Designing a nanobody against an Alistipes Arm DNA-binding domain-containing protein

This site on the Arm DNA-binding domain-containing protein from Alistipes poses a mixed chemical problem. A strand offers backbone hydrogen bonds, while a neighbouring helix sets oily leucines among charged side chains. A nanobody has to fit both surfaces at once.

Target sequence: MKRTTFSLLFYIRRNKLNKSGEAPVFMRITINGERADASVKRSIVPRLWNTTKGKAVENSKIGKDLNLYLDAISANLLRLQRDMELDGVVVSAHAILDRYLCKNHPERHTIIIQGA

Starting nanobody: EVQLVESGGGLVQPGGSLRLSCAASGVTFSNYEIGWFRQAPGKGREFVATHTYIGGGGRTNYADSVKGRFTISRDNAGNSVYLQMNSLRAEDTAVYYCLFDSLDRGPIIRGEIYWGQGTQVTVSS

Here is the predicted structure of the unmutated complex.
């Protein structure tokens, strides 16, 4: 039996509010100590973000819709890691992020890499 | 500990049927994807069917080559996953692998991918 794991954190950048007072939402992928961060291309007012749970509060449609979107990202990253393993590609946080960005933005490949 | 044990493979004539089973233990069926992949001799492992419950909604997907012939299902107790294979063809000959993917929804999301050891299906006259 083969077992593979990764870790994923969603967070907001409170120091980067837009004109509507919304903070951008980011994800951090961690595999074997390597980290890669990227915007999830959504924002949310900070009062609707639950840092302890790493997701939006679900007392509003905005929060529920964001959480559905974040859940879809999580599922996609897991499938990408699986597909990379099946293709014999070395799985890393940067490689998964690159495939995610390529698959969702085939003509725009932007990789945001942040050190620990 | 998660364990996946496939069974139900064997030798069958073209046009015949088989039902594969995957006994899953140590799993939580709340945020997961389960399914079947197969690997023919000299080929890469390929997608056959999945059933996904990540994000609250259930979705079932099939490879085009098996649509209408294969059906994935799960018992109500949630411990076993099945692949009903009908109208089998020679090109369905492969080792069939059970897949279980899970996401543990804490403050940090942990993704885990598990594969079974496989069961041989041979479709031959």

Every verdict on binding here, like every structure, comes from prediction rather than measurement. Numbering runs sequentially along each chain, not by an antibody scheme, and all replacements are in the binder.

At the start, binder Ile109, Gly111 and Ile113 in the CDR3 loop, along with framework Trp115, pair with the target strand's backbone. On the helix, binder Glu33 and Asp101 form salt bridges with target Arg82.

1. Q: How does L99V/P107I/Y114F compare with the start? A: It is predicted to bind far more weakly. Originally, binder Leu99 rests against target Arg82, binder Tyr114 lies on target Met1 and Arg3, and binder Pro107 only grazes the target. The candidate cannot be placed reliably, and no single replacement can be blamed.

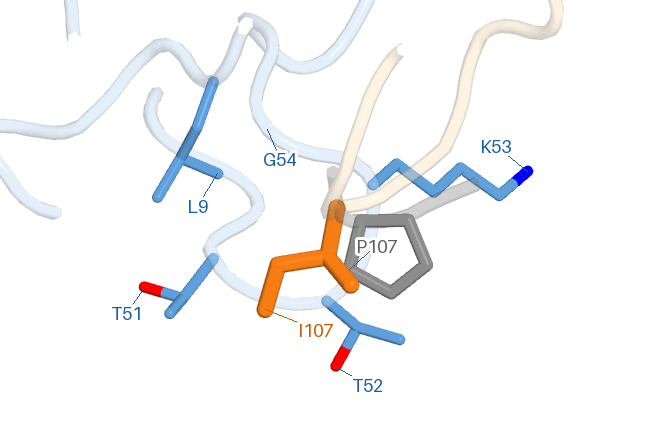
P107I near target Leu9, Thr52 and Lys53, with the old side chain gray, the new one orange and the target's residues blue. In every panel, a dashed line is a polar contact in that particular model; the description keeps to bonds found in a majority of the models.

2. Q: What does L103F/P107E/Y114W do? A: Computed binding goes down sharply. Binder Leu103 fits against target Ser74 and Leu78, where a ring may be awkward. The candidate also adds charge at 107 and bulk at 114, and its uncertain placement leaves the cause open.

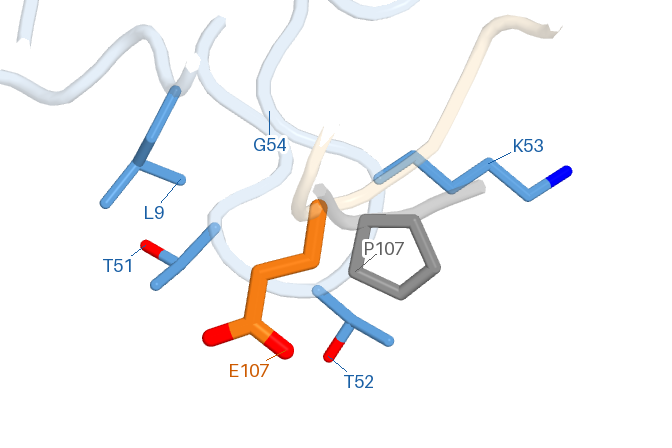
P107E beside target Leu9, Thr52 and Lys53.

3. Q: How does R59S/L103Y/R105P fare? A: It comes out behind in the prediction. Binder Arg59 has no lasting contact to lose, but proline cannot keep Arg105's salt bridge to target Asp71, and tyrosine replaces the leucine against target Leu78. Either could matter, though the new contacts are unresolved.

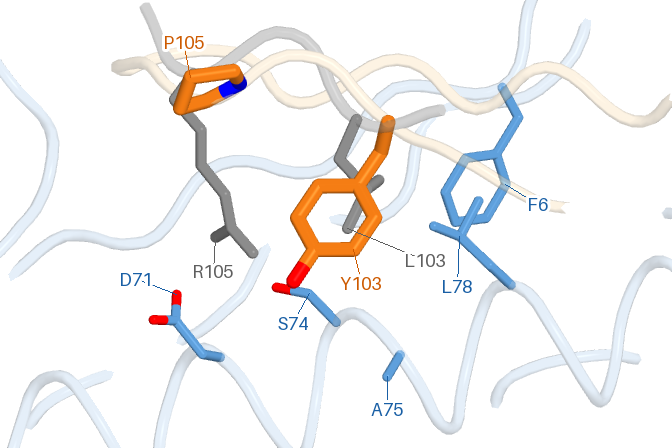
L103Y/R105P with target Asp71, Ser74 and Leu78.

4. Q: What follows from E33D/D101W/I113L? A: It is predicted to weaken binding greatly. Of the two binder acids reaching target Arg82, one is shortened and the other removed, while Ile113, against target Leu78, Gln81 and Arg82, changes shape. No dependable structure emerges, but lost charge pairing is a plausible cause.

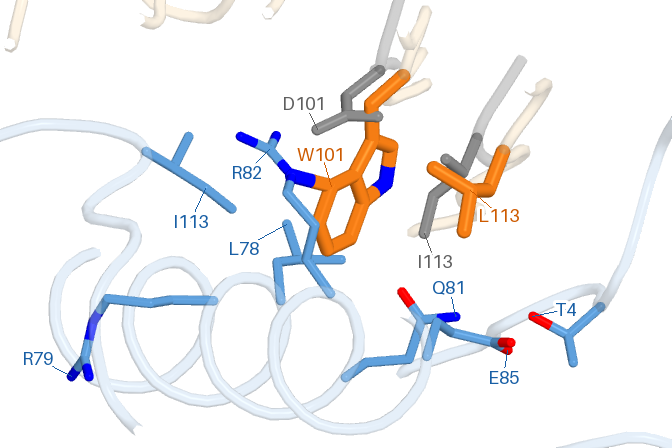
D101W/I113L with target Leu78, Gln81 and Arg82.

5. Q: What about L103V alone? A: The candidate falls far behind in the prediction. Its placement is unclear, but valine, shorter and branched nearer the backbone, probably cannot reproduce leucine's fit against target Ser74 and Leu78. Being hydrophobic seems insufficient here.

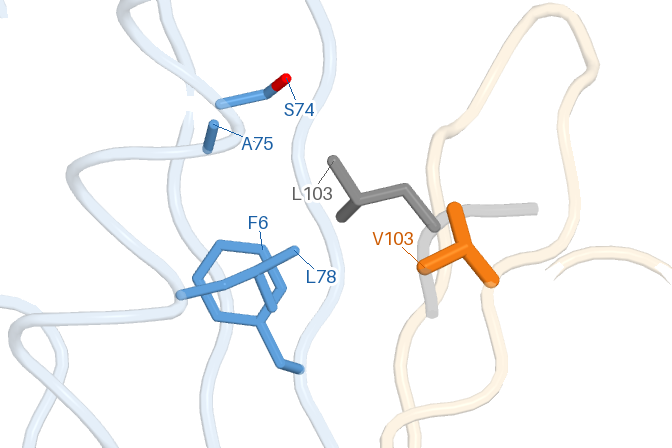
L103V near target Ser74 and Leu78.

6. Q: Where does P107V/I113D land? A: Computed binding drops steeply. Binder Ile113 bonds to the backbone of target Thr4 and lays its side chain on the helix. Aspartate may be costly to strip of water there, although two replacements and no trustworthy model leave this an inference.

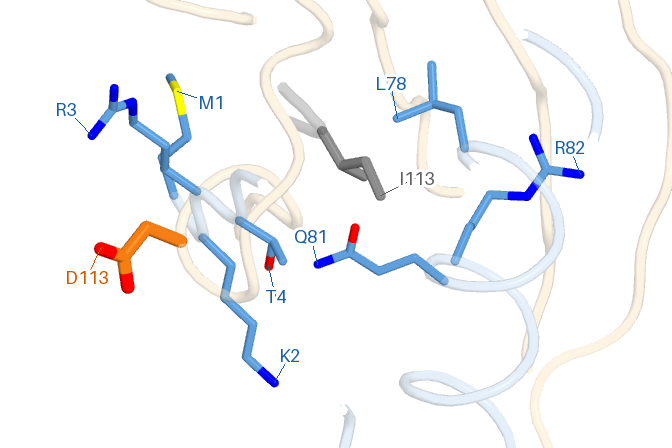
I113D laid onto the earlier design's pose, with target Thr4, Leu78, Gln81 and Arg82.

7. Q: What is the effect of D101E/P107V? A: It is predicted to bind more tightly, and both replacements enter the running best. Binder Glu101 keeps the salt bridge to target Arg82 and now also leans against it. Binder Val107 settles onto target Thr52 and Lys53, which proline only brushed. Either could supply the gain.

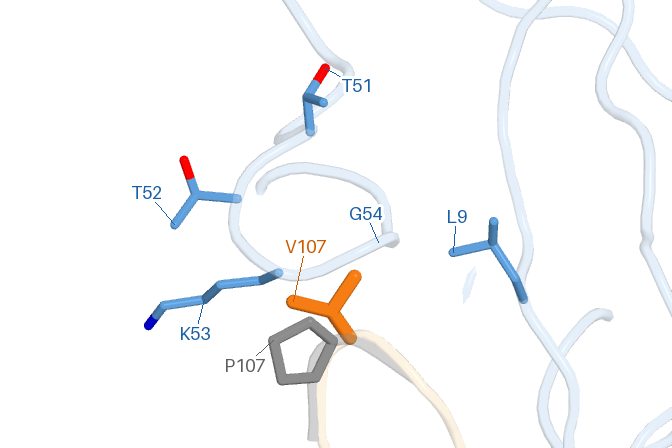
P107V with target Thr52, Lys53 and Gly54.

8. Q: How does I54R perform on this running best? A: It is predicted to bind much more weakly. Binder Ile54 in CDR2 touches target Ala75, and giving up that hydrophobic contact may be costly in this setting. Where the arginine goes is uncertain.

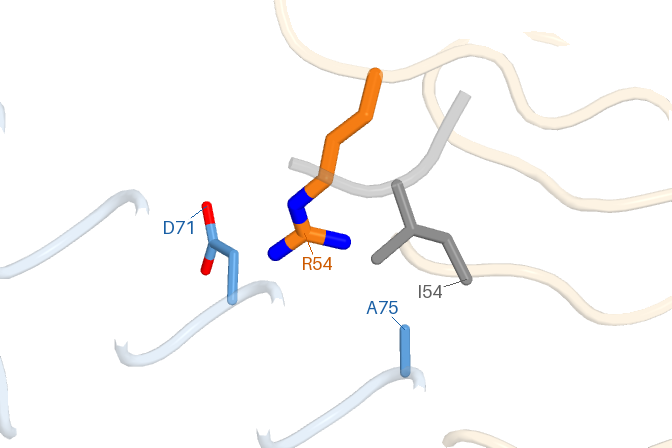
I54R laid onto the earlier design's pose, near target Asp71 and Ala75.

9. Q: What happens with T52K/G111A/E112Q? A: Computed binding goes down. Binder Ala111 keeps its backbone bond to target Phe6 and adds packing there. However, binder Lys52 loses threonine's hydrogen bond to target Arg79, and binder Gln112 loses the salt bridge to target Arg3. Binder Glu33's bridge to Arg79 also breaks. These polar losses plausibly outweigh the added packing.

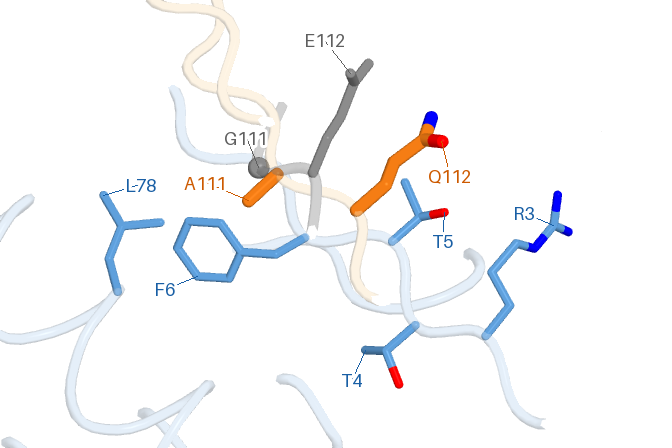
G111A/E112Q with target Arg3, Thr5 and Phe6.

10. Q: How does I54R/G58S/G111R fare? A: It comes out ahead in the prediction, and all three replacements carry forward. Binder Arg111 retains glycine's backbone bond, lies against target Phe6 and Leu78, and hydrogen-bonds to target Gln81 and the Leu78 backbone. Linking strand and helix may offset the nearby positive charge of target Arg82 and the loss of binder Glu33's salt bridges. Binder Arg54 and Ser58 make no persistent contact, so Arg111 is the likeliest contributor, though it is not tested alone.

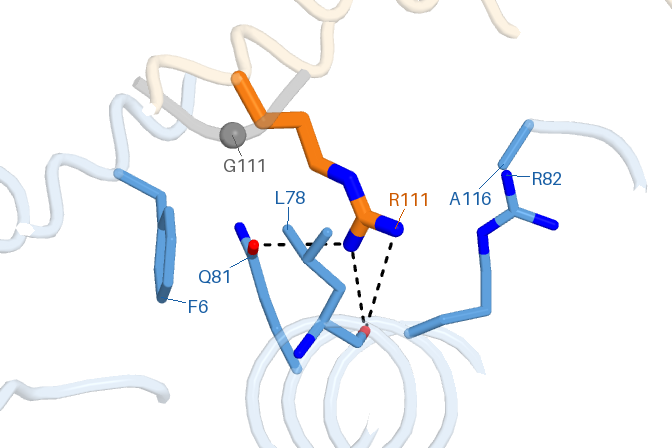
G111R among target Phe6, Leu78, Gln81 and Arg82.

11. Q: What does E101M do? A: It is predicted to weaken binding severely. Binder Glu101 pairs with target Arg82, whereas neutral methionine finds no stable partner. This single replacement suggests that the negative charge matters, perhaps especially with binder Arg111 close to Arg82.

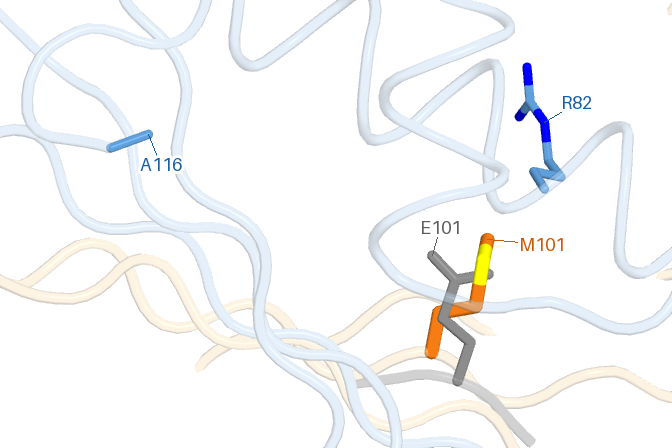
E101M near target Arg82.

12. Q: What comes of R111F? A: Computed binding falls a long way. Phenylalanine cannot make arginine's side-chain hydrogen bonds to target Gln81 and the Leu78 backbone. That may explain the drop, though the candidate adopts no convincing arrangement on the target.

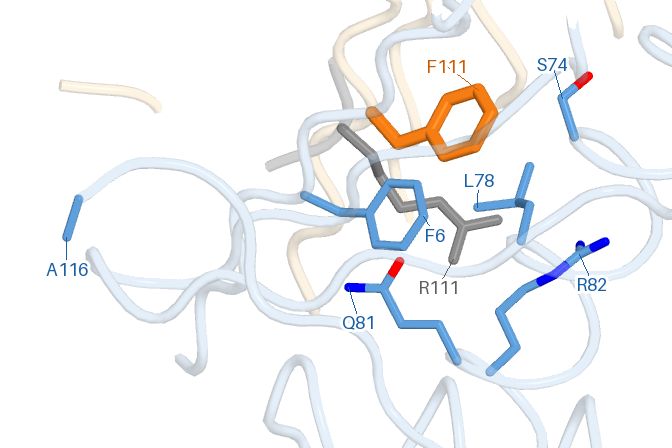
R111F with target Phe6, Leu78 and Gln81.

13. Q: And R111Y? A: It comes out far behind in the prediction. Binder Tyr111 keeps the strand pairing and sits against target Phe6, Leu78 and Gln81, but arginine's hydrogen bonds to the helix disappear. Binder Arg45 also loses its backbone bond to target Leu86. Packing apparently cannot stand in for these bonds.

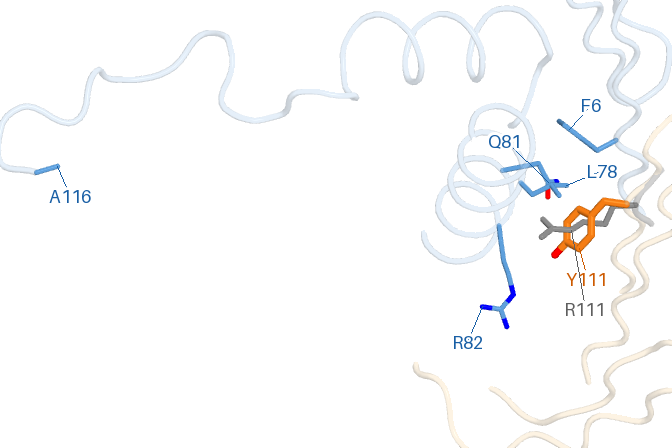
R111Y with target Phe6, Leu78 and Gln81.

14. Q: How does R54T compare? A: Computed binding is essentially unchanged, and the running best keeps Arg54. Neither side chain holds a regular contact with the target, so this position appears to contribute little in the present design.

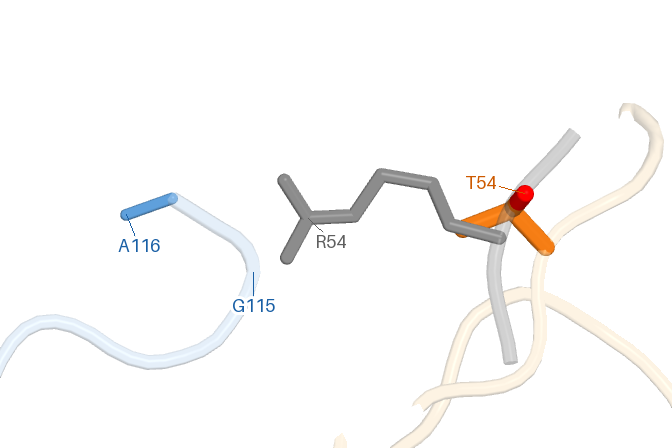
R54T with target Gly115 and Ala116.

15. Q: What results from E33M/E101V/I113R? A: The candidate is predicted to bind far more weakly. Binder Glu33 has no steady partner at this stage, but valine removes the acid facing target Arg82, and arginine replaces the isoleucine resting on target Glu85. The new contacts are unknown, though losing the acid could suffice, judging by candidate 11.

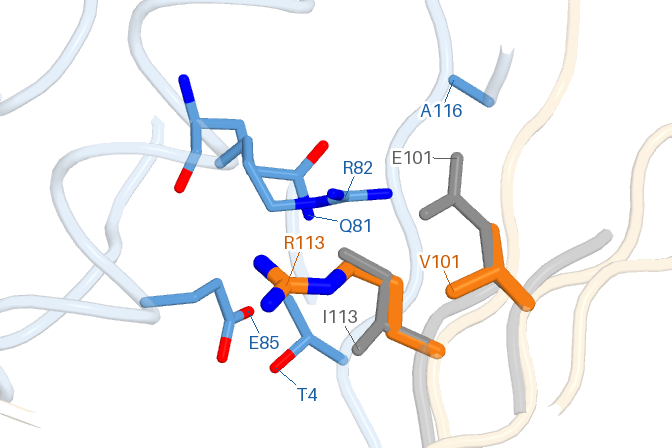
E101V/I113R laid onto the earlier design's pose, with target Thr4, Arg82 and Glu85.

16. Q: What is the effect of E101D? A: It is predicted to strengthen binding, returning aspartate to the running best. The shorter acid still pairs with target Arg82, binder Glu33 regains its bridge to that residue, and binder Arg111 and Ile113 gain packing against target Gln81. Binder Ile108 leaves target Ser7, but the helix seems to fit better. In hindsight, valine may have driven candidate 7's gain, although the surroundings have since changed.

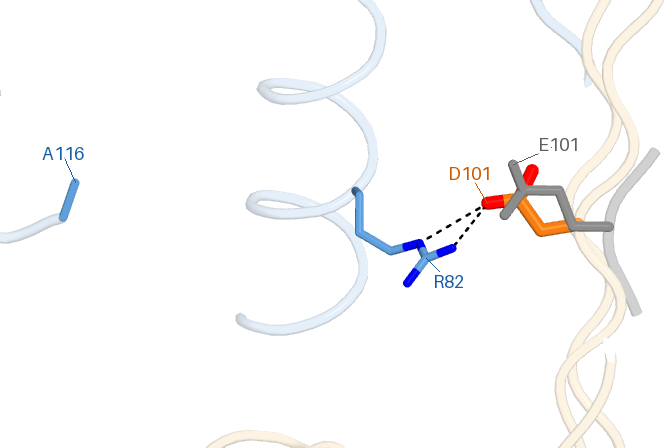
E101D near target Arg82.

17. Q: Where does V107Y/E112Y land? A: It comes out behind in the prediction. Binder Tyr107 touches target Thr52 and Lys53 as valine did. Binder Tyr112 stays against target Thr5 but forfeits the salt bridge to target Arg3, which also loses its hydrogen bond from binder Tyr114. As in candidate 9, the missing acid is a reasonable suspect.

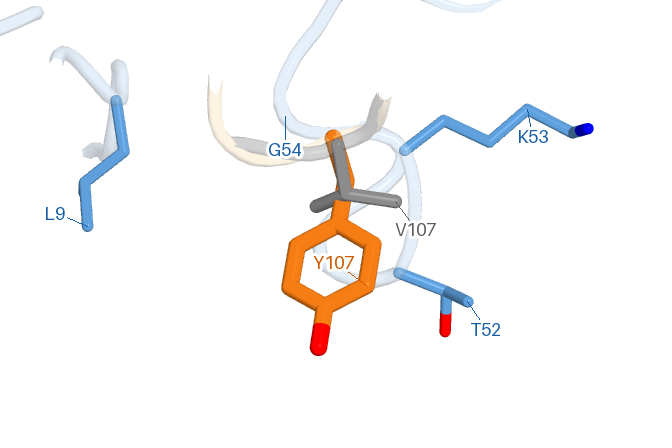
V107Y beside target Leu9, Thr52 and Lys53.

18. Q: How does L103W/I109L/R111G fare? A: Computed binding goes down heavily. Glycine removes the side chain linking target Phe6 to the helix, while the other replacements alter residues lying on target Leu78 and Leu8. The complex is too uncertain to interpret, and all three may contribute.

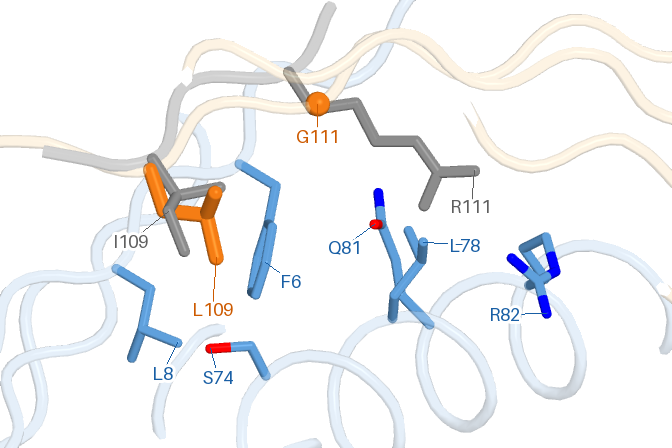
I109L/R111G with target Phe6, Leu8, Leu78 and Gln81.

The overall best is candidate 16, which differs from the start by I54R/G58S/P107V/G111R. It is predicted to bind far more tightly than the start, with a confidently modelled interface.

Final sequence: EVQLVESGGGLVQPGGSLRLSCAASGVTFSNYEIGWFRQAPGKGREFVATHTYRGGGSRTNYADSVKGRFTISRDNAGNSVYLQMNSLRAEDTAVYYCLFDSLDRGVIIRREIYWGQGTQVTVSS

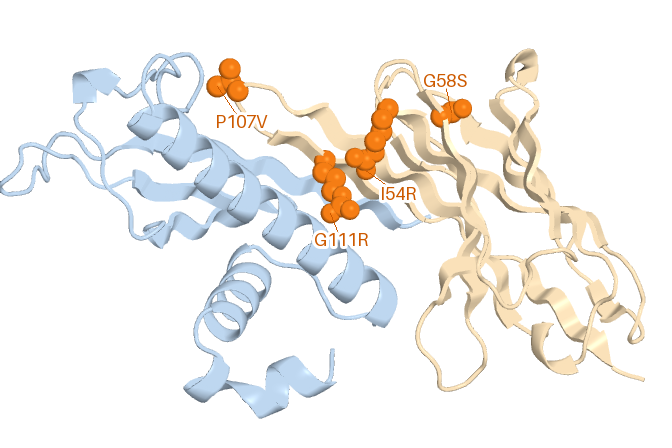
The whole final complex, with the target pale blue, the binder pale orange and side chains that differ from the start as orange spheres.

What does this target want from a binder? The predictions favor backbone pairing of binder positions 109, 111, 113 and 115 with target Leu8, Phe6, Thr4 and Lys2. They favor arginine at binder 111, hydrogen-bonding across to the helix, and an acid at 101, preferably aspartate in this setting, to meet target Arg82. Leucine suits binder 103, against target Leu78. Less directly, combined replacements support valine at 107 for packing, glutamate at 112 for target Arg3, and isoleucine at 113 against the helix. The predictions argue against a neutral residue at 101, phenylalanine or tyrosine at 111, and valine at 103. More tentatively, they also disfavor rings at 103 and charge at 113.